# Antibody Fv mutations against Pneumocystis Mediator subunit 11

The target is Mediator of RNA polymerase II transcription subunit 11 from Pneumocystis.

Target sequence: MDKVQSRLKQLNEIEKKISSLLREGGLAIEIIVKKSTTKEDESLLKDAFQSHVEKYMELLEDVSVQLRNQVKALEEDRVPINTIPKLQDFAREKNIENWKKVEMFLKKLQVEQKEL

Starting Fv, numbered sequentially along each chain: VH: QVQLVQSGAEVKKPGSSVKVSCKASGGSVIFLELSWVRQAPGQGLEWMGWIEPLFGITNYAQKFQGRVIITADESSNTAYMELNSLKSEDTAVYYCAKVGVGYDDSSGSYTRTGLDIWGQGTMVTVSS VL: DIVLTQTPLSLPVSLGDQASISCRSSQSLQRRYSKARLHWYLQKPGQSPKLLIYKVSNRASGVPDRFSGSGSGTDFTLKISRVEAEDLGVYFCSQDTVFSLNTFGAGTKLELK

Predicted starting complex, target first:
Amino acid sequence: MDKVQSRLKQLNEIEKKISSLLREGGLAIEIIVKKSTTKEDESLLKDAFQSHVEKYMELLEDVSVQLRNQVKALEEDRVPINTIPKLQDFAREKNIENWKKVEMFLKKLQVEQKEL
Amino acid sequence: QVQLVQSGAEVKKPGSSVKVSCKASGGSVIFLELSWVRQAPGQGLEWMGWIEPLFGITNYAQKFQGRVIITADESSNTAYMELNSLKSEDTAVYYCAKVGVGYDDSSGSYTRTGLDIWGQGTMVTVSS
Amino acid sequence: DIVLTQTPLSLPVSLGDQASISCRSSQSLQRRYSKARLHWYLQKPGQSPKLLIYKVSNRASGVPDRFSGSGSGTDFTLKISRVEAEDLGVYFCSQDTVFSLNTFGAGTKLELK
């Protein structure tokens, strides 16, 4: 009873973080399409983009860790064992891959904005 | 370089409201992530909330939820913090400050910093 | 909320001494792919706070290399290798993790003797 309520609360918090994750990603994309009128504002737009991508990545890391903890807890509660480690490995690999892709994109965008 | 200049000192009665301004220069306020931080006399720093005006996003500390309103106005390039239902314990210096971007040696890339540019502060005194 | 506990609250020093200030968080600030969002500020009398160190160990622009930060998890340290008169004041640690509200430590007063 207490264990089920605790898990449902944890899953609800993860869901809230996923919503925040998607919001931060959307905000970063909205900045890409904005145009600035001055060089000072162009620099500030780059900073805002960096901020939202960084917030996105921090949320992605936290969600990934929390989901892995939930998968581990299911394994301990007698969910089929050979499925959970494969899902954990897959999620970790994708998270690392995505972090690298976004980091490369941000570095490219910062260089392009400076040269404009 | 962005600069933040705040409105002058205010003396208020209990139960009233105060609205402190924070004018940006060197860039448009709508692109800044701004926090409001206060400091009672002889006390430490207390974070009140932040605003990201470009998307109209605000976040307030629980202690101030329902009493604080943080806004920004693009045409005047000014952010505002309004604190309602003032009490004597609200006597403090109120600061606006922005988050910056700086280099992170460990990652080899740019990252959000802490609050890198601060306004000069606005003394608000609440007394009968 | 994440509580930051600074020690000591008062740190008397002589000029030229090494100084060390501790900040302990009530929850781990450890990140897998980046440093913790733990920052240090100096407030001199009558002035606004000034950012010294961001994300554990990065010195802000114009901050001398005698200031260094370190730590991980729940324990963080600011060190000053040789204290100068301009370093006197109150030092605050701060965290601004995306998932929790921003908080400050209570401050450490660095003072002569």

All structures and outcomes here are computed predictions rather than measurements.

## Round 1: VL V98→R

VL V98, in CDR-L3, rests against target K55, E58 and L59. With V98→R, predicted affinity is retained, and the starting Fv remains the working design. The arginine touches only target L59 and forms no salt bridge with E58, so its charge appears to go unused.

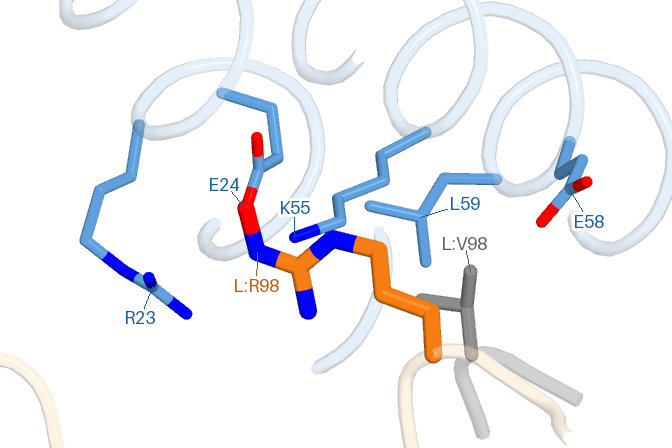
VL V98→R near target K55, E58 and L59, with the old side chain gray, the new one orange and target residues blue. These views use one predicted model apiece and draw its polar contacts as dashes; some don't hold up in repeat predictions, and the text doesn't count them.

## Round 2: VH G26→N, F31→T and E52→Q

VH G26 grazes target E40, VH F31 covers target D41, L44 and L45, and VH E52 hydrogen-bonds to target H52. Together, the mutations yield a far looser predicted binder and are dropped. The variant cannot be placed reliably. Losing the aromatic ring or the carboxylate could matter, but no mutation is isolated.

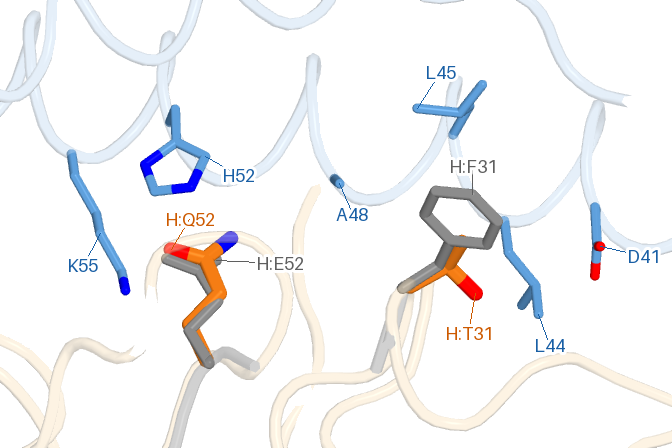
VH F31→T and E52→Q overlaid on the earlier pose, near target D41, L44, L45 and H52.

## Round 3: VH G27→W

VH G27, in CDR-H1, lightly contacts target E40, D41 and L44. Where G27→W is made, predicted affinity falls steeply, so glycine stays. No dependable pose emerges. Tryptophan may be too bulky beside this helix, or the loop may need glycine's flexibility.

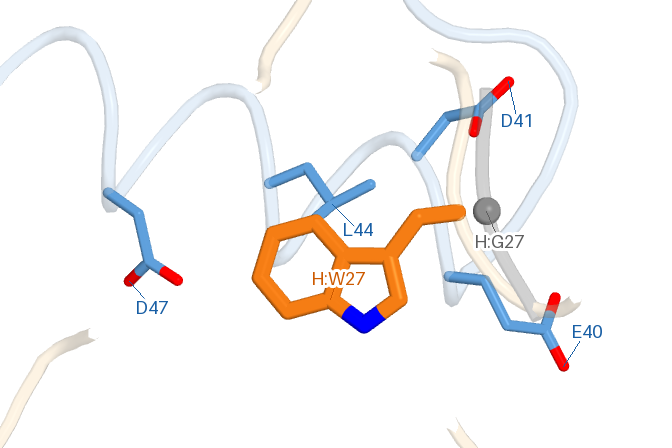
VH G27→W overlaid on the earlier pose, near target E40, D41 and L44.

## Round 4: VH V101→I

VH V101, in CDR-H3, lies against target D47 and Q50. After V101→I, the binder is predicted to hold on about as tightly as the working design, which keeps valine. Isoleucine meets the same residues, suggesting that its extra carbon adds little. Elsewhere, VH I57 gains contact with target L27.

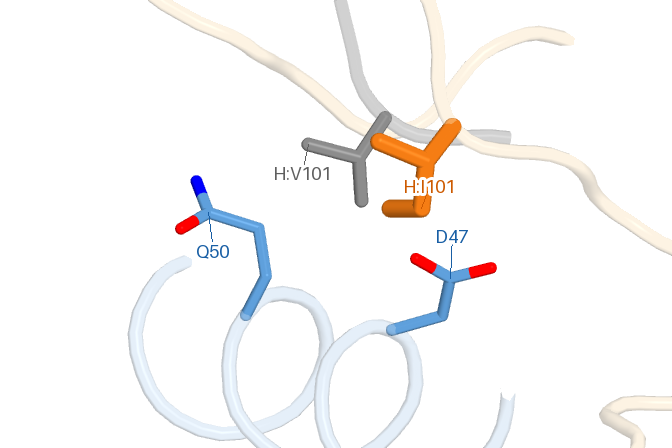
VH V101→I beside target D47 and Q50.

## Round 5: VH R112→K

VH R112, in CDR-H3, hydrogen-bonds to target S51, makes a backbone hydrogen bond with target E54 and sits against the like-charged target K55. R112→K leaves computed affinity about level and is not adopted. Lysine loses the bond to S51, which therefore seems dispensable, while the backbone bond and the charge conflict persist.

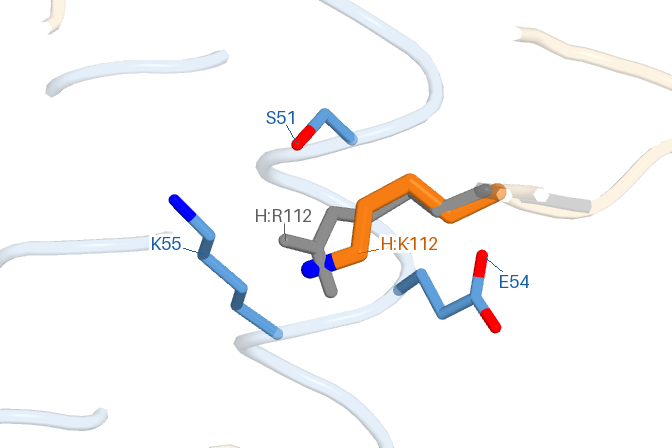
VH R112→K beside target S51, E54 and K55.

## Round 6: VH E52→D

VH E52, in CDR-H2, touches and hydrogen-bonds to target H52. E52→D yields a looser predicted binder and is discarded. Its pose is uncertain. Aspartate keeps the charge but is a methylene shorter, so reach to the histidine probably matters.

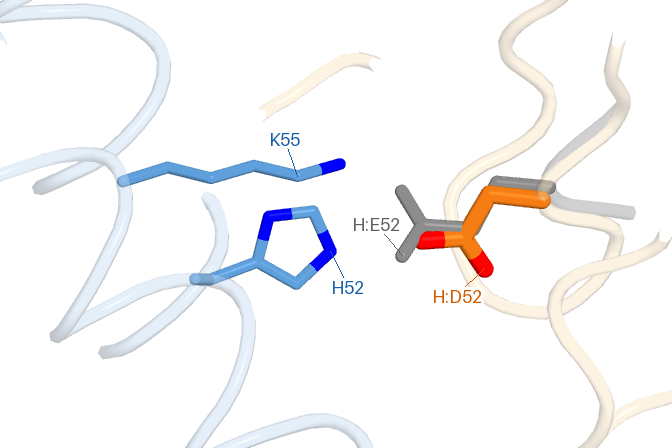
VH E52→D overlaid on the earlier pose, near target H52 and K55.

## Round 7: VL Y33→F

VL Y33, in CDR-L1, leans on target E61. Where Y33→F removes its hydroxyl, predicted affinity climbs, and the mutation enters the working design. Phenylalanine still meets E61, while VH S28 gains a further hydrogen bond to target D41. The local contacts do not explain the improvement.

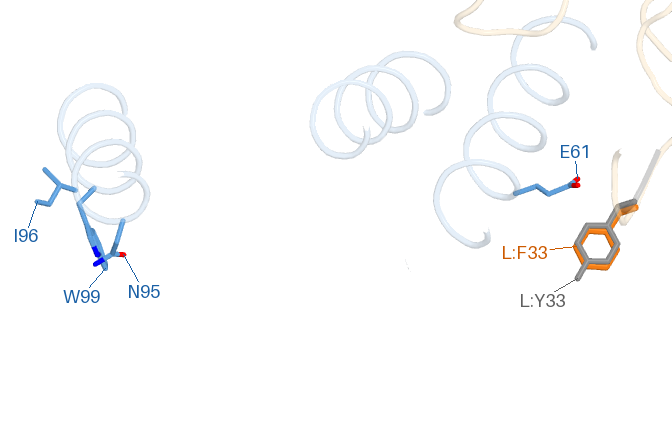
VL Y33→F with target E61, N95, I96 and W99.

## Round 8: VH S28→R

VH S28, in CDR-H1, holds target D41 through backbone and side-chain hydrogen bonds. After S28→R, the binder is expected to hold on more loosely, so serine stays. Arginine forms a salt bridge with D41, but the earlier hydrogen bonds disappear. A flexible ion pair may be a poor substitute for close backbone anchoring.

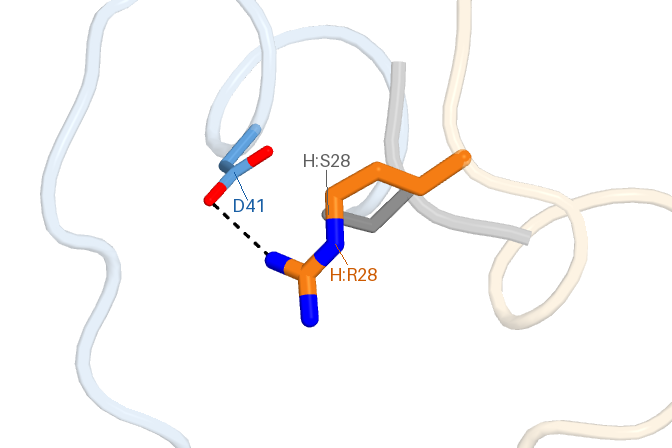
VH S28→R beside target D41.

## Round 9: VH F55→M, VH R112→K and VL F33→A

VH F55, in CDR-H2, nestles among target L27, E30, I31 and H52. VH R112 contacts target S51, E54 and K55, and VL F33 meets target E61. With these mutations, predicted affinity is greatly diminished, and none is kept. The complex has no trustworthy pose. Because R112→K alone is neutral in round 5, losing one or both aromatic rings is the likelier cause.

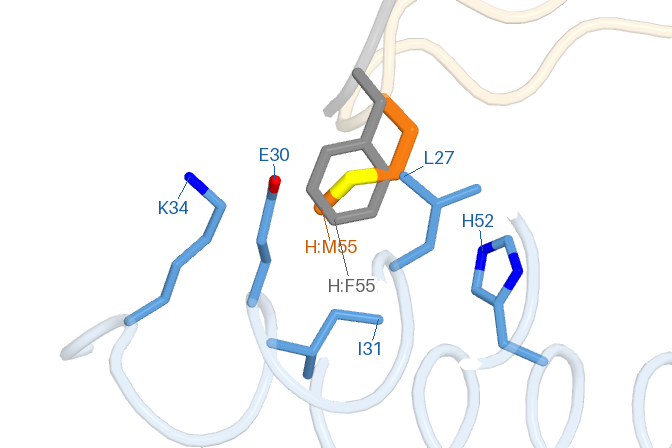
VH F55→M with target L27, E30, I31, K34 and H52.

## Round 10: VH D105→S, VL R32→I and VL F99→L

VH D105 has no persistent target contact. VL R32 touches target E61 and makes a backbone hydrogen bond with it, while VL F99 lies against target K16, K17, S20 and L59. The combination yields a tighter predicted binder and becomes the working design.

VH S105 remains unengaged, and VL I32 keeps the contacts with target E61, which evidently need no positive charge. The smaller VL L99 meets target K17 and L59, and VL R31 gains a salt bridge to target E58. That bridge may contribute, but no single mutation can take the credit.

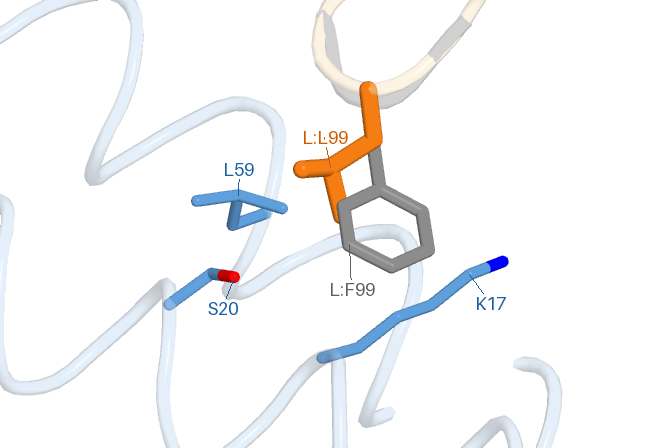
VL F99→L near target K17, S20 and L59, with the old binder overlaid on the new pose.

## Round 11: VH F31→Y

VH F31, in CDR-H1, covers target D41, L44 and L45. Where F31→Y is made, modelled affinity is preserved, and phenylalanine stays. Tyrosine covers the same patch, suggesting that either ring serves. VL R31 gains a salt bridge to target D62, while VH S28 loses its side-chain bond to target D41.

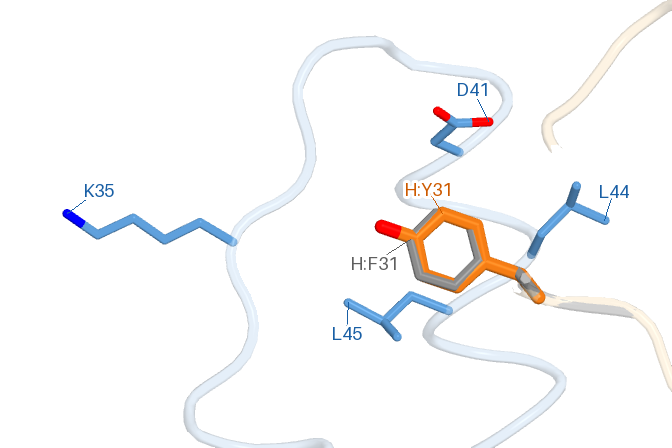
VH F31→Y with target K35, D41, L44 and L45.

## Round 12: VH S28→R

VH S28 still hydrogen-bonds to target D41 through backbone and side chain. After S28→R, the predicted hold is looser than the working design's, and the mutation is dropped. As in round 8, a salt bridge replaces those bonds, again suggesting that geometry outweighs charge here.

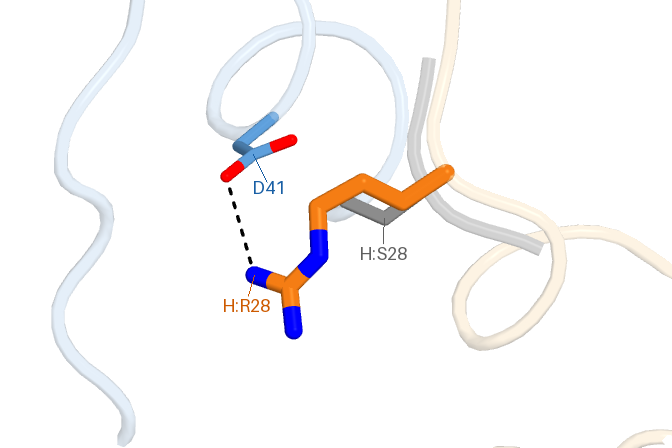
VH S28→R next to target D41.

## Round 13: VH L32→E

VH L32, in CDR-H1, makes a nonpolar contact with target L44. With L32→E, computed affinity is sharply diminished, so leucine stays. The variant has no reliable placement. Glutamate probably pays a desolvation cost against L44 and may be repelled by nearby target acids.

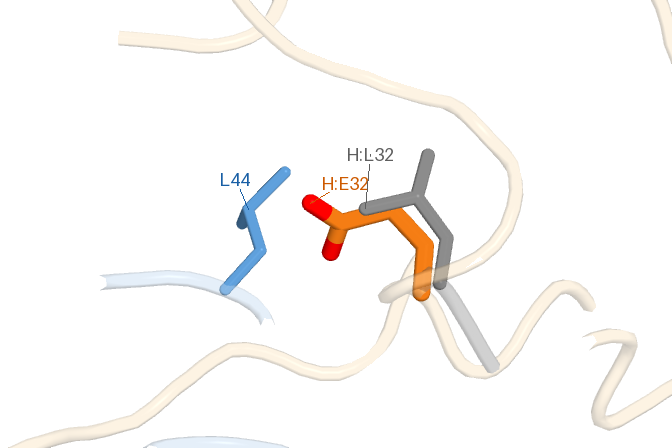
VH L32→E overlaid on the earlier pose, near target L44.

## Round 14: VH R112→Y, VL R31→K and VL F33→L

VH R112 contacts target S51, E54 and K55. VL R31 forms salt bridges with target E58 and E61 and bonds to the E58 backbone, while VL F33 now only brushes target E61. The set yields a looser predicted binder and is not kept.

VH Y112 trades the hydrogen bond to target S51 for one to E58, and VL L33 gains a backbone bond with target E61. However, VL K31 scarcely reaches either glutamate, and VL V98 loses a backbone bond with target E58. Losing the VL R31 network is a plausible cause, though it is not isolated.

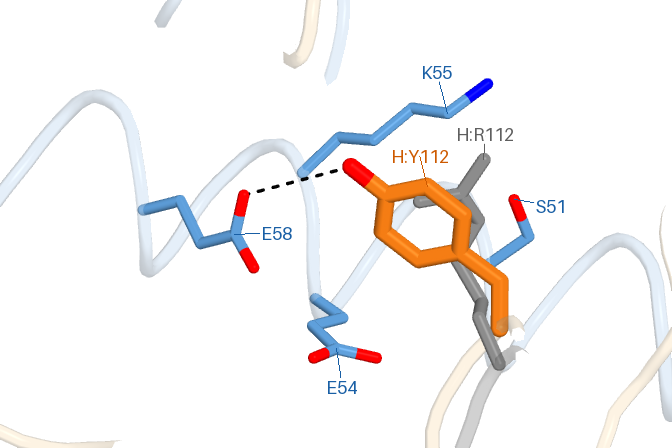
VH R112→Y with target S51, E54, K55 and E58.

## Round 15: VH E52→G, VH T111→E and VL F33→Y

VH E52 and T111 hydrogen-bond to target H52 and E54, respectively, and VL F33 skims target E61. Where these mutations are made, predicted affinity drops steeply, and all are discarded. The binding geometry is unresolved. Each could contribute: glycine lacks the side chain that meets H52, glutamate may repel E54, and tyrosine reverses round 7.

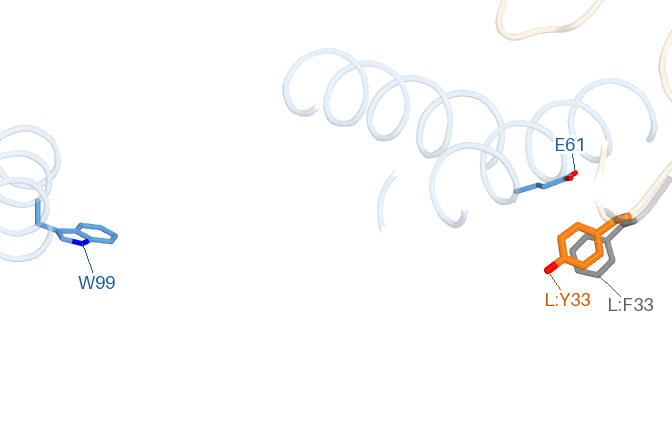
VL F33→Y with target E61 and W99.

## Round 16: VH R112→S

VH R112 still bonds to target S51 and E54, with its charge close to target K55. After R112→S, the binder is predicted to hold on more tightly, and serine joins the working design. It keeps the backbone bond with E54 and adds a side-chain hydrogen bond to it.

VL R37 gains a salt bridge to target E58, VL R31 shifts a bridge from target E58 to D62, and VH E33 loses its bond to target S51. Relief of charge repulsion, which lysine cannot provide, probably helps alongside the new bonds. Tyrosine also removes the charge, but its companion mutations in round 14 obscure the comparison.

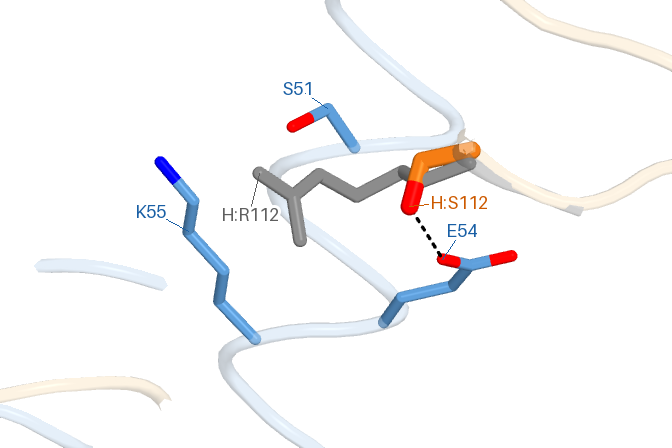
VH R112→S beside target S51, E54 and K55.

## Round 17: VH S28→N, Y110→F and T111→K

VH S28 hydrogen-bonds to target D41, VH Y110 makes a backbone bond with target Q50, and VH T111 bonds to target E54. With these mutations, predicted affinity is retained, and the working design is unchanged. VH N28 keeps the backbone bond with D41, VH F110 only grazes Q50, and VH K111 touches E54 without a salt bridge. The lost bonds may be minor, or the effects may offset each other.

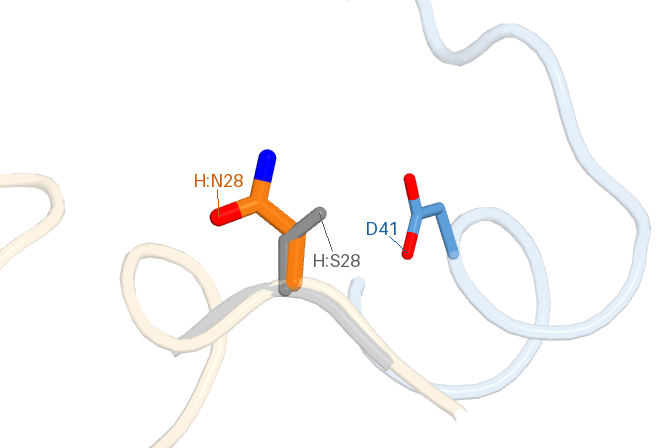
VH S28→N beside target D41.

## Final design

The best design, from round 16, carries VH D105→S and R112→S with VL R32→I, Y33→F and F99→L. It is predicted to bind far better than the start, and its interface is modelled with confidence.

Final sequence: VH: QVQLVQSGAEVKKPGSSVKVSCKASGGSVIFLELSWVRQAPGQGLEWMGWIEPLFGITNYAQKFQGRVIITADESSNTAYMELNSLKSEDTAVYYCAKVGVGYDSSSGSYTSTGLDIWGQGTMVTVSS VL: DIVLTQTPLSLPVSLGDQASISCRSSQSLQRIFSKARLHWYLQKPGQSPKLLIYKVSNRASGVPDRFSGSGSGTDFTLKISRVEAEDLGVYFCSQDTVLSLNTFGAGTKLELK

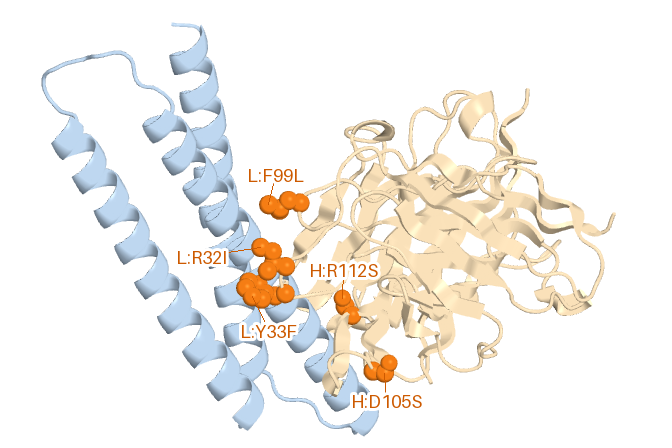
The final complex, with the target pale blue, the binder pale orange and side chains that differ from the start as orange spheres.

## What the predictions favor

Around target D41, L44 and L45, the predictions favor an aromatic ring at VH 31, nonpolar leucine at VH 32, glycine at VH 27 and a residue such as serine that preserves the backbone bond at VH 28. In CDR-H2, they favor a glutamate at VH 52 long enough to reach target H52. VH F55 covers target L27 and I31, although its role is never tested alone.

Along the acidic stretch from target E54 to D62, the favored design pairs small, neutral hydrogen-bonding residues at VH 111 and 112 with salt bridges from VL R31, R37 and K55. Phenylalanine is preferred to tyrosine at VL 33, while VL I32 and L99 are supported only as part of a combination.

The predictions argue against bulk at VH 27, arginine at VH 28, an acid at VH 32, a shortened side chain at VH 52, and positive charge at VH 112 beside target K55.